# A Helical Minibinder for a TusA Family Sulfurtransferase

The target was a sulfurtransferase TusA family protein from Oceanospirillales, and the starting design was an 86-residue, four-helix minibinder.

Target sequence: MNKQPLSLEGATLPFWRYCSGEQQVIEFDSTGCECPLPMMNAMAGLERIARTGETLVMINGFEPQGLYERVRGCFAWRVEALDERRVMVVFTACDGCESHDFSDRYCKGG

Starting design: MSREGLSREEREAFAELEEFFREYFRRHGLLDADYMARMFERVERRSLLPRERRRTRLFRRAFERARRAGDEEAAFLAYIAYLFWN

Structure prediction before any mutation:
């Protein structure tokens, strides 16, 4: 799979774009980054997918519990351990979540 | 560096998170310590990475200590600190 660099407003880490099956994916890896870099970059990615309907893949050195609570109700996610040190979190936007505000929108699941 | 020695970027990110959750809880009722306690219990039960479970217990203890003391503001700030660092 050929990943292409993605220039993303608000991001400080590299983002990549590719297709996985029928889904268009954007991805970043914040493993080893200190707070607040994982959340800041995730929020930039989430803002984009709320507009585009793409899928966001976040690779990170811990399960981002703060991020989950921040976006609960606007995004759905699944998480899996990649190894004993990293997780992969896959986000998709819920219907009606097109604003970076997120405070007035709710998703059925988390 | 002390806790008060957070970088400008860190202080801004913390403040944004604090403001978001103050508004969130205001909109949906008063501060809901039971919601926060349920979050800690769920995360500790379902943690995928072992070292994170230990870290979560430390923040949960600070949160619970504040709750037992009746200090709702301190409990809220322990919750925000957890979300900020995790």
């Amino acid at each position: 799979m050929n990943k292409q660099p993605l220039s993303l407003e608000g991001a400080t880490l590299p983002f990549w774009r590719y297709c996985s099956g029928e889904q268009q994916v954007i991805e970043f890896d914040s493993t080893g980054c200190e707070c607040p870099l994982p959340m800041m970059n995730a929020m930039a990615g989430l803002e984009r997918i709320a507009r585009t309907g793409e899928t966001l893949v976040m690779i990170n050195g811990f399960e981002p519990q703060g991020l989950y609570e921040r976006v609960r109700g606007c995004f759905a996610w699944r998480v899996e351990a990649l190894d004993e040190r990293r997780v992969m979190v896959v986000f998709t936007a819920c219907d009606g979540c097109e604003s970076h505000d997120f405070s007035d929108r709710y998703c059925k699941g988390g | 560096m002390s806790r008060e020695g957070l970088s400008r970027e860190e202080r801004e990110a913390f403040a944004e998170l604090e403001e978001f959750f103050r508004e969130y809880f205001r909109r949906h009722g008063l501060l809901d310590a039971d919601y926060m306690a349920r979050m800690f219990e769920r995360v500790e039960r379902r943690s995928l990475l072992p070292r994170e479970r230990r870290r979560t217990r430390l923040f949960r203890r600070a949160f619970e200590r504040a709750r037992r003391a009746g200090d709702e503001e301190a409990a809220f700030l322990a919750y925000i600190a957890y979300l900020f660092w995790n």

The binder's first helix lay against target Pro36, Met40 and Arg70. Its second and fourth helices gathered around target Gln65, Gly66 and Glu69, while the loop after helix 2 and the start of helix 3 covered Phe62, Glu63 and the neighbouring strands.

All structures and outcomes came from computation, not experiment. Each candidate was compared with its parent, the best design so far. Mutated residues belong to the binder, and their contact partners to the target.

## Candidate 1

Leu17 to Phe changed a residue that grazed target Met39 and Arg70, while Val43 to Ala shortened one resting on Gln65. One would expect this variant to bind much more weakly than the parent. No reliable pose emerged, so neither added bulk nor lost packing could be singled out.

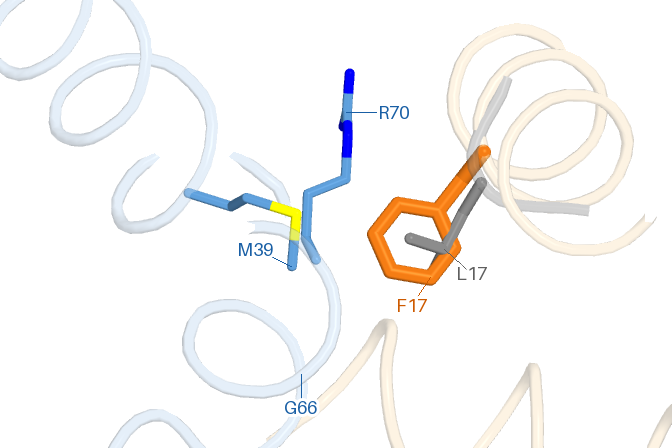
Leu17 to Phe, overlaid on the parent's pose near target Met39, Gly66 and Arg70, with the old side chain gray, the new orange and target residues blue. These views use one predicted model apiece and draw its polar contacts as dashes; the discussion ignores those that don't recur across predictions.

## Candidate 2

Glu10 to Lys reversed a charge near target Glu34, and His28 to Trp enlarged a residue without a steady partner. The computed binding call was a loss. Lys10 formed a salt bridge with Glu34 and a hydrogen bond to the Cys35 backbone, while Trp28 bonded to the Ser103 backbone. Binder Met39, however, lost its packing on Glu69, which may have outweighed these additions.

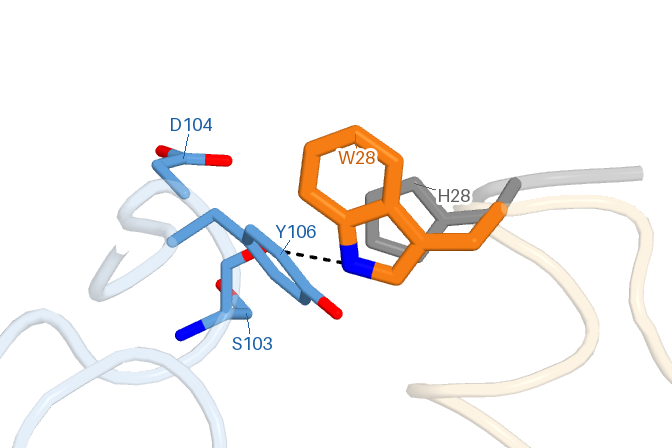
His28 to Trp beside target Ser103, Asp104 and Tyr106.

## Candidate 3

Val43 to Ala, Leu49 to Glu and Arg51 to Tyr altered residues that lay on Gln65, lay on Val87, and brushed Glu84 and Arg85, respectively. For this trio, predicted binding was far lower. Its placement was uncertain, but giving up two nonpolar contacts at once was a plausible cause.

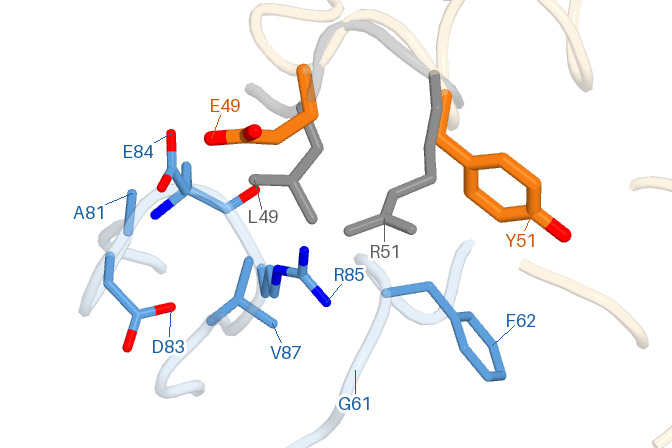
Leu49 to Glu and Arg51 to Tyr, overlaid on the parent's pose near target Glu84, Arg85 and Val87.

## Candidate 4

Phe20 to Asp removed a ring from target Arg70. Glu52 to Arg replaced a residue that packed against Phe62 and Glu63 and hydrogen-bonded to the latter's backbone. Were these adopted, the target would be held much more weakly, by prediction. No dependable complex was found, although both new charges looked complementary on paper.

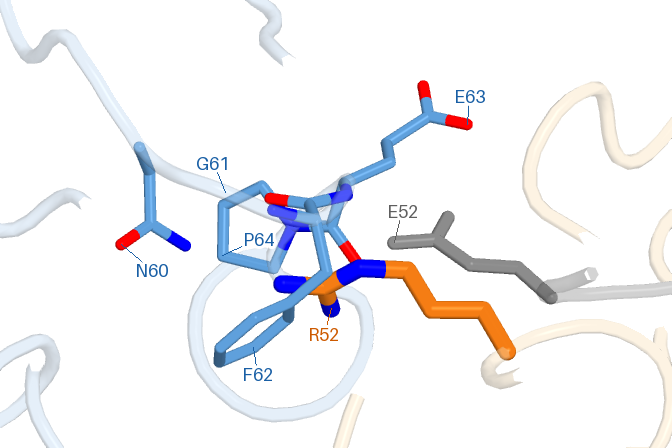
Glu52 to Arg, overlaid on the parent's pose near target Phe62 and Glu63.

## Candidate 5

Tyr35 to Phe deleted the hydroxyl bonded to target Glu69, and Leu48 to Gln made polar a residue nestled against Glu63, Val79 and Glu80. One would expect far weaker binding than the parent's. The pose was unresolved, and either the hydrogen bond or the loop's packing may have been missed.

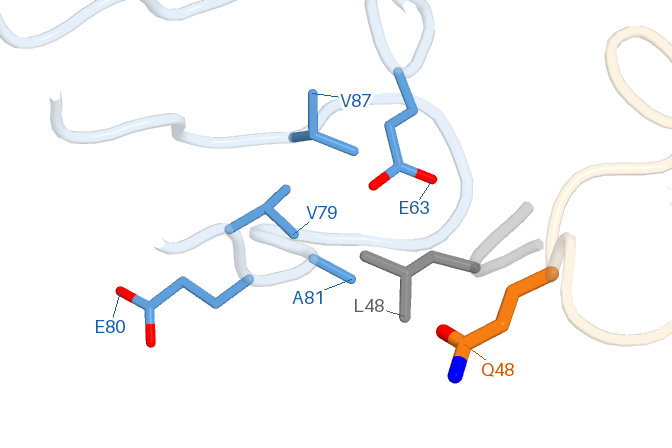
Leu48 to Gln, overlaid on the parent's pose near target Glu63, Val79 and Glu80.

## Candidate 6

Leu17 to Met, at the fringe of target Met39 and Arg70, accompanied Phe20 to Glu, on Arg70, and Leu48 to Asp, on Glu63, Val79 and Glu80. The predicted call was a large loss, without a credible pose. Asp48 would have faced two glutamates, and an acid at position 20 again may have been a poor substitute for a ring.

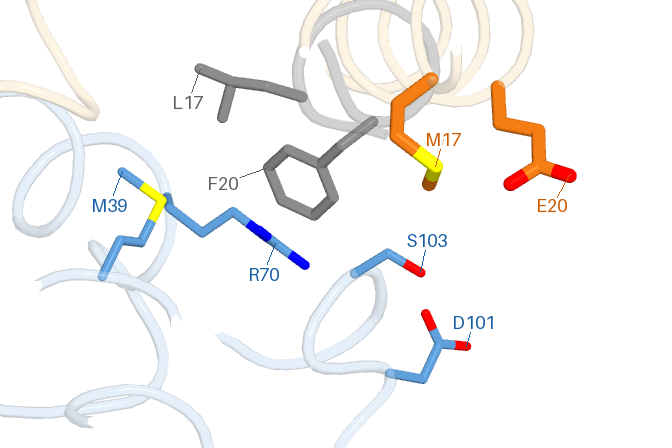
Leu17 to Met and Phe20 to Glu, overlaid on the parent's pose near target Met39 and Arg70.

## Candidate 7

Arg42 to Lys altered a salt bridge to target Glu69, and Tyr79 to Glu put an acid where the binder skimmed that same residue. For this pair, modelled binding was much lower. Docking was uncertain, but lysine's shorter reach or repulsion from Glu79 could have disturbed the contacts around Glu69.

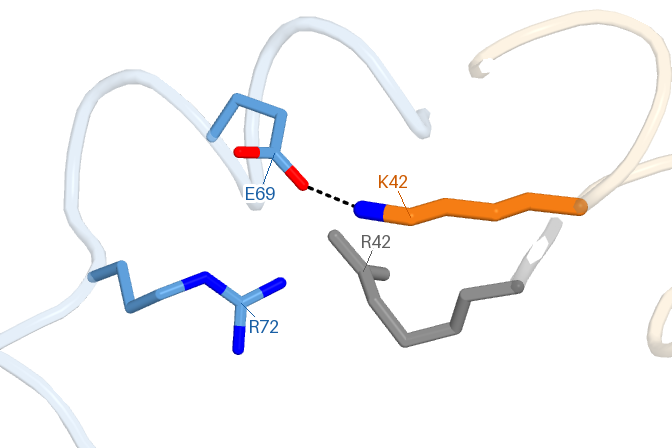
Arg42 to Lys beside target Glu69 and Arg72.

## Candidate 8

Leu17 to Phe, near target Met39 and Arg70, was paired with Glu52 to Gln, which neutralized an acid lying on Phe62 and Glu63. With these adopted, the predicted hold on the target would be far weaker. Phe17 packed on Met39, and Gln52 kept the old contacts without the repulsion. Yet binder Arg42 and Met39 lost their contacts with Glu69, perhaps the decisive cost.

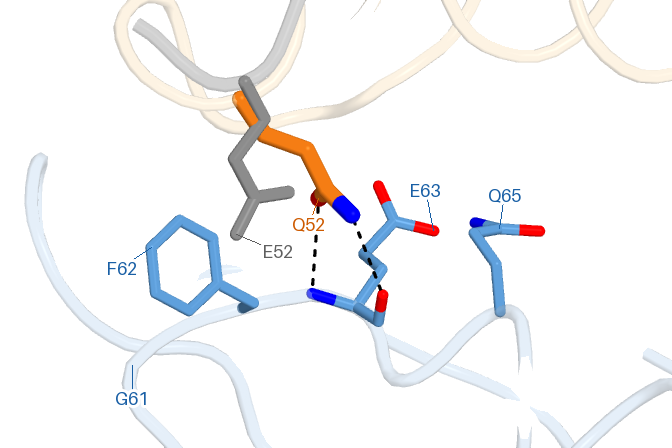
Glu52 to Gln beside target Phe62, Glu63 and Gln65.

## Candidate 9

Ala13 to Val enlarged a contact with target Pro36, Glu52 to Gln removed the charge beside Glu63, and Tyr82 to Phe trimmed a residue resting on Gln65. One would expect much weaker binding than the parent's. Val13 stayed on Pro36 and Gln52 on Glu63, but the binder shifted and Phe82 scarcely reached Gln65. Binder Arg42 lost its salt bridge and Asn86 its backbone bond to Gln65, suggesting a loosened centre.

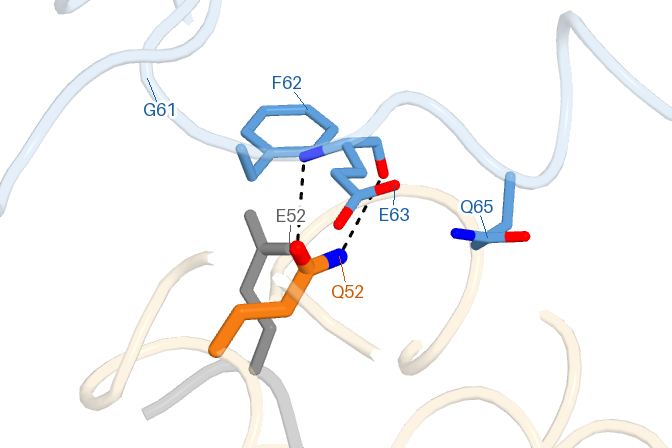
Glu52 to Gln with target Gly61, Phe62, Glu63 and Gln65.

## Candidate 10

Leu49 to Glu charged the residue covering target Val87, and Tyr82 to Phe removed a hydroxyl near Gln65. The computed call was a heavy loss, with no trustworthy pose. A carboxylate probably suited the valine poorly, though the missing hydroxyl may also have mattered.

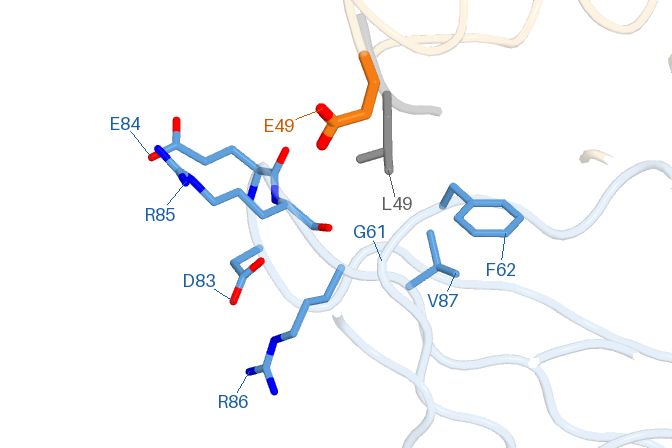
Leu49 to Glu, overlaid on the parent's pose near target Phe62, Arg85 and Val87.

## Candidate 11

Val43 to Ala reduced the packing on target Gln65, and Ala81 to Ile enlarged a residue with no lasting target contact. For this pair, predicted binding was far lower, and no clear pose was found. Ala43 had now appeared in three large losses, casting suspicion on it, though always in company.

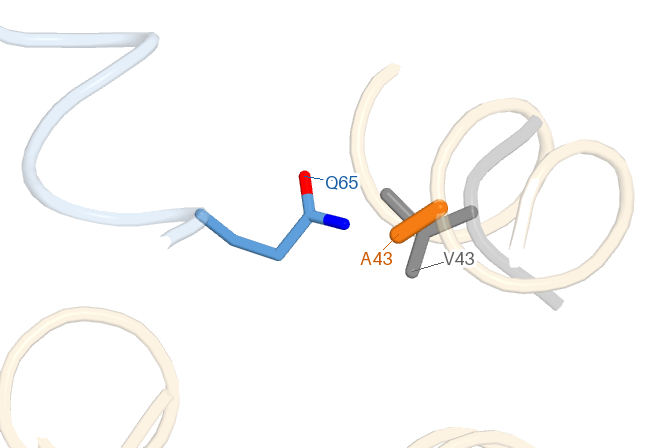
Val43 to Ala beside target Gln65.

## Candidate 12

Ala13 to Met, Val43 to His and Leu83 to Lys changed residues lying on Pro36, on Gln65, and on Gly66 and Glu69, respectively. Were they adopted, the modelled grip would be much weaker. The binder could not be placed reliably, possibly because longer or bulkier side chains crowded close-fitting sites.

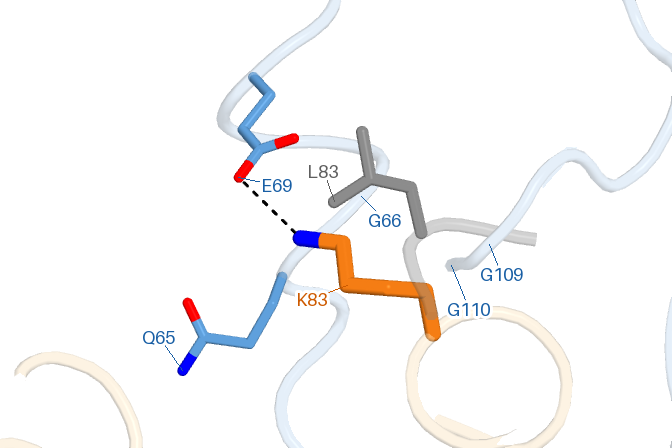
Leu83 to Lys beside target Gln65, Gly66 and Glu69.

## Candidate 13

Tyr24 to Phe changed a residue without a steady partner, Tyr35 to Phe removed the hydrogen bond to Glu69, and Leu83 to Phe put a ring over Gly66 and Glu69. One would expect far weaker binding than the parent's. No convincing pose remained, perhaps because two mutations impinged on Glu69 together.

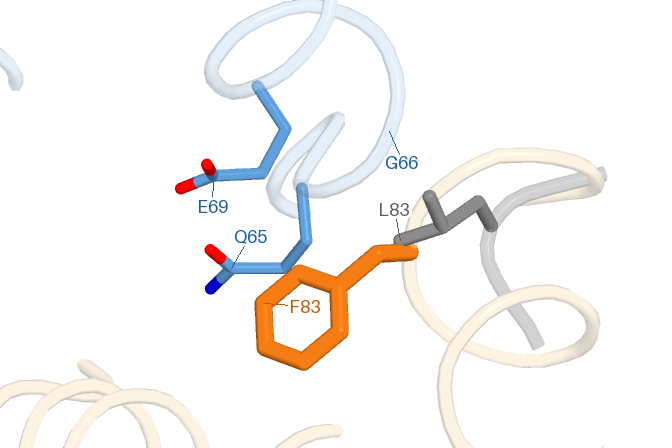
Leu83 to Phe beside target Gln65, Gly66 and Glu69.

## Candidate 14

Ala13 to Met lengthened the residue on target Pro36, and Glu52 to Val replaced the one bonded to the Glu63 backbone. The predicted call was a large loss, with the pose undetermined. Valine offered no side-chain hydrogen bond, and methionine may have been too long.

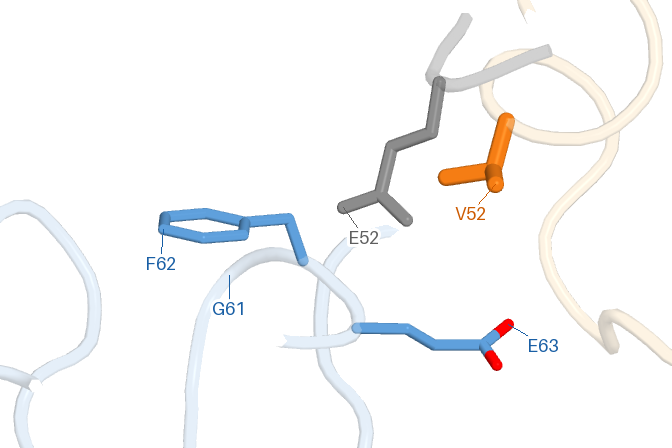
Glu52 to Val beside target Gly61, Phe62 and Glu63.

## Candidate 15

Glu9 to Gly removed a side chain lying on target Pro36 and Met40, and Tyr24 to Arg replaced one with no regular contact. For this pair, predicted binding was higher, and it became the parent. Gly9 made no steady contact, but Arg24 hydrogen-bonded to the backbone of Glu69 and Arg70 and packed on Phe102. Arginine's long reach and hydrogen-bond donors offered a likely explanation, though its effect was not isolated.

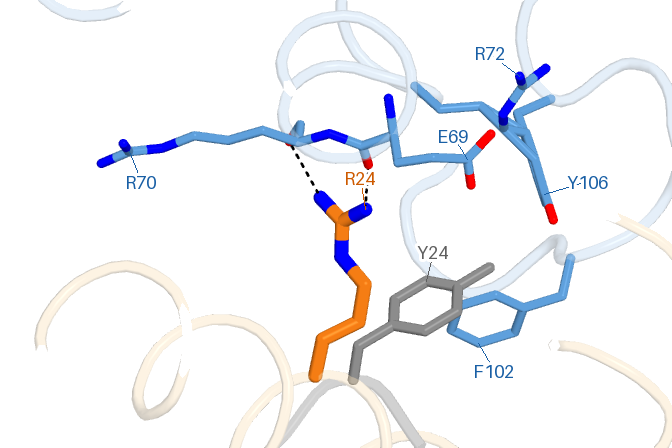
Tyr24 to Arg beside target Glu69, Arg70 and Phe102.

## Candidate 16

Phe21 to Met, Val43 to Glu and Glu52 to Gln changed residues lying on Glu69 and Arg70, on Gln65, and on Phe62 and Glu63, respectively. With these adopted, the target would be held more weakly in the model. Gln52 kept its contacts, but Met21 no longer packed on Arg70. Glu43 bonded to Gln65 while bringing a negative charge near Glu63, probably trading one repulsion for another.

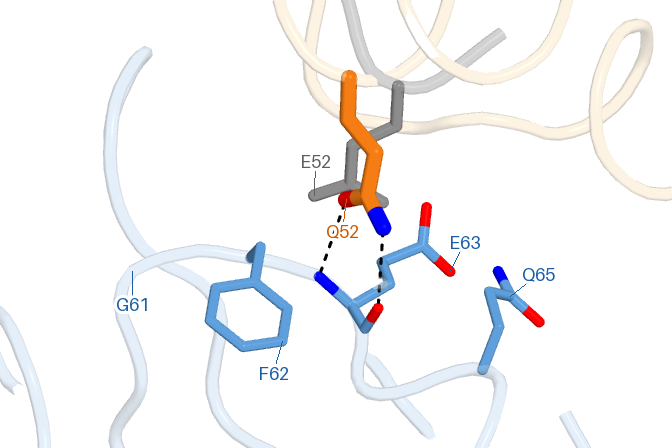
Glu52 to Gln near target Phe62, Glu63 and Gln65.

## Candidate 17

Glu16 to Met removed a salt bridge that the parent made with target Arg70. Arg24 to Glu reversed the charge at the Glu69 and Arg70 backbone, and Tyr79 to Phe altered a glancing contact with Glu69. One would expect weaker binding than the parent's. Met16 made only faint contacts and Phe79 no steady ones. Glu24 still packed on Phe102 but lost both backbone bonds, plausibly because a carboxylate cannot donate them.

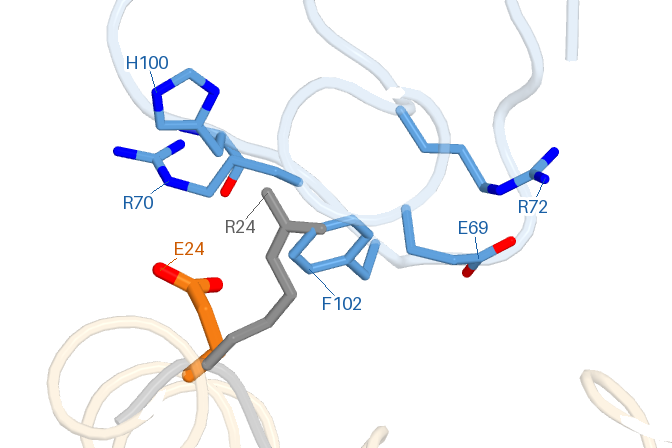
Arg24 to Glu beside target Glu69, Arg70 and Phe102.

## Candidate 18

Ala13 to Val enlarged the residue on target Pro36, Glu16 to Leu gave up the Arg70 salt bridge, and Glu52 to Gln neutralized the acid beside Glu63. The computed call was a gain, and these mutations were kept. Val13 covered both Pro36 and Met40, Gln52 retained the Glu63 backbone bond, and Leu16 had no steady partner. Broader packing and less repulsion probably helped, but Val13 and Gln52 had both appeared in losses, so context evidently mattered.

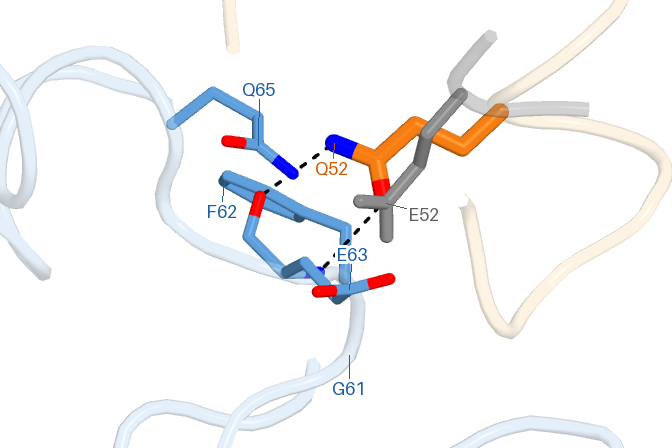
Glu52 to Gln alongside target Gly61, Phe62, Glu63 and Gln65.

## The resulting design

Candidate 18 was the best overall, with a confidently modelled interface and far better predicted binding than the start. It carried Glu9 to Gly, Ala13 to Val, Glu16 to Leu, Tyr24 to Arg and Glu52 to Gln.

Final design: MSREGLSRGEREVFALLEEFFRERFRRHGLLDADYMARMFERVERRSLLPRQRRRTRLFRRAFERARRAGDEEAAFLAYIAYLFWN

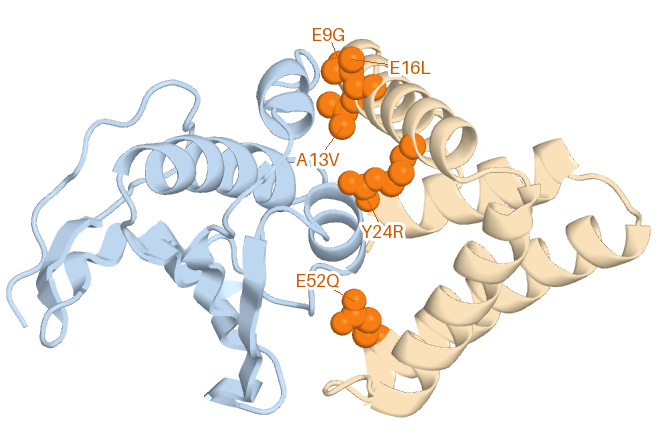
The whole final complex, with the target pale blue, the binder pale orange and side chains that differ from the start as orange spheres.

## What the predictions favored

Because mutations always came in groups, the preference at each position remained an inference. The predictions favored keeping target Glu69 surrounded by the binder's Tyr35 hydroxyl, Arg42 salt bridge, and Phe21, Met39 and Leu83 packing, with a long donor such as Arg24 reaching its backbone. Nearby, binder Val43 and Tyr82 supported Gln65, and Asn86 bonded backbone to backbone with Gln65 and Gly66.

On the flanks, the models favored a compact nonpolar residue at binder position 13 for Pro36 and Met40, aromatic rings at 20 and 21 for Arg70, and leucines at 48 and 49 for Val79, Val87 and Phe62. Position 52 suited a side chain able to bond to the Glu63 backbone, neutral glutamine in the best design.

The changes to avoid, on these predictions, were charged or polar replacements for the packing residues, shrinking Val43, removing the hydroxyls of Tyr35 or Tyr82, and any new contact gained at the expense of those around target Glu69.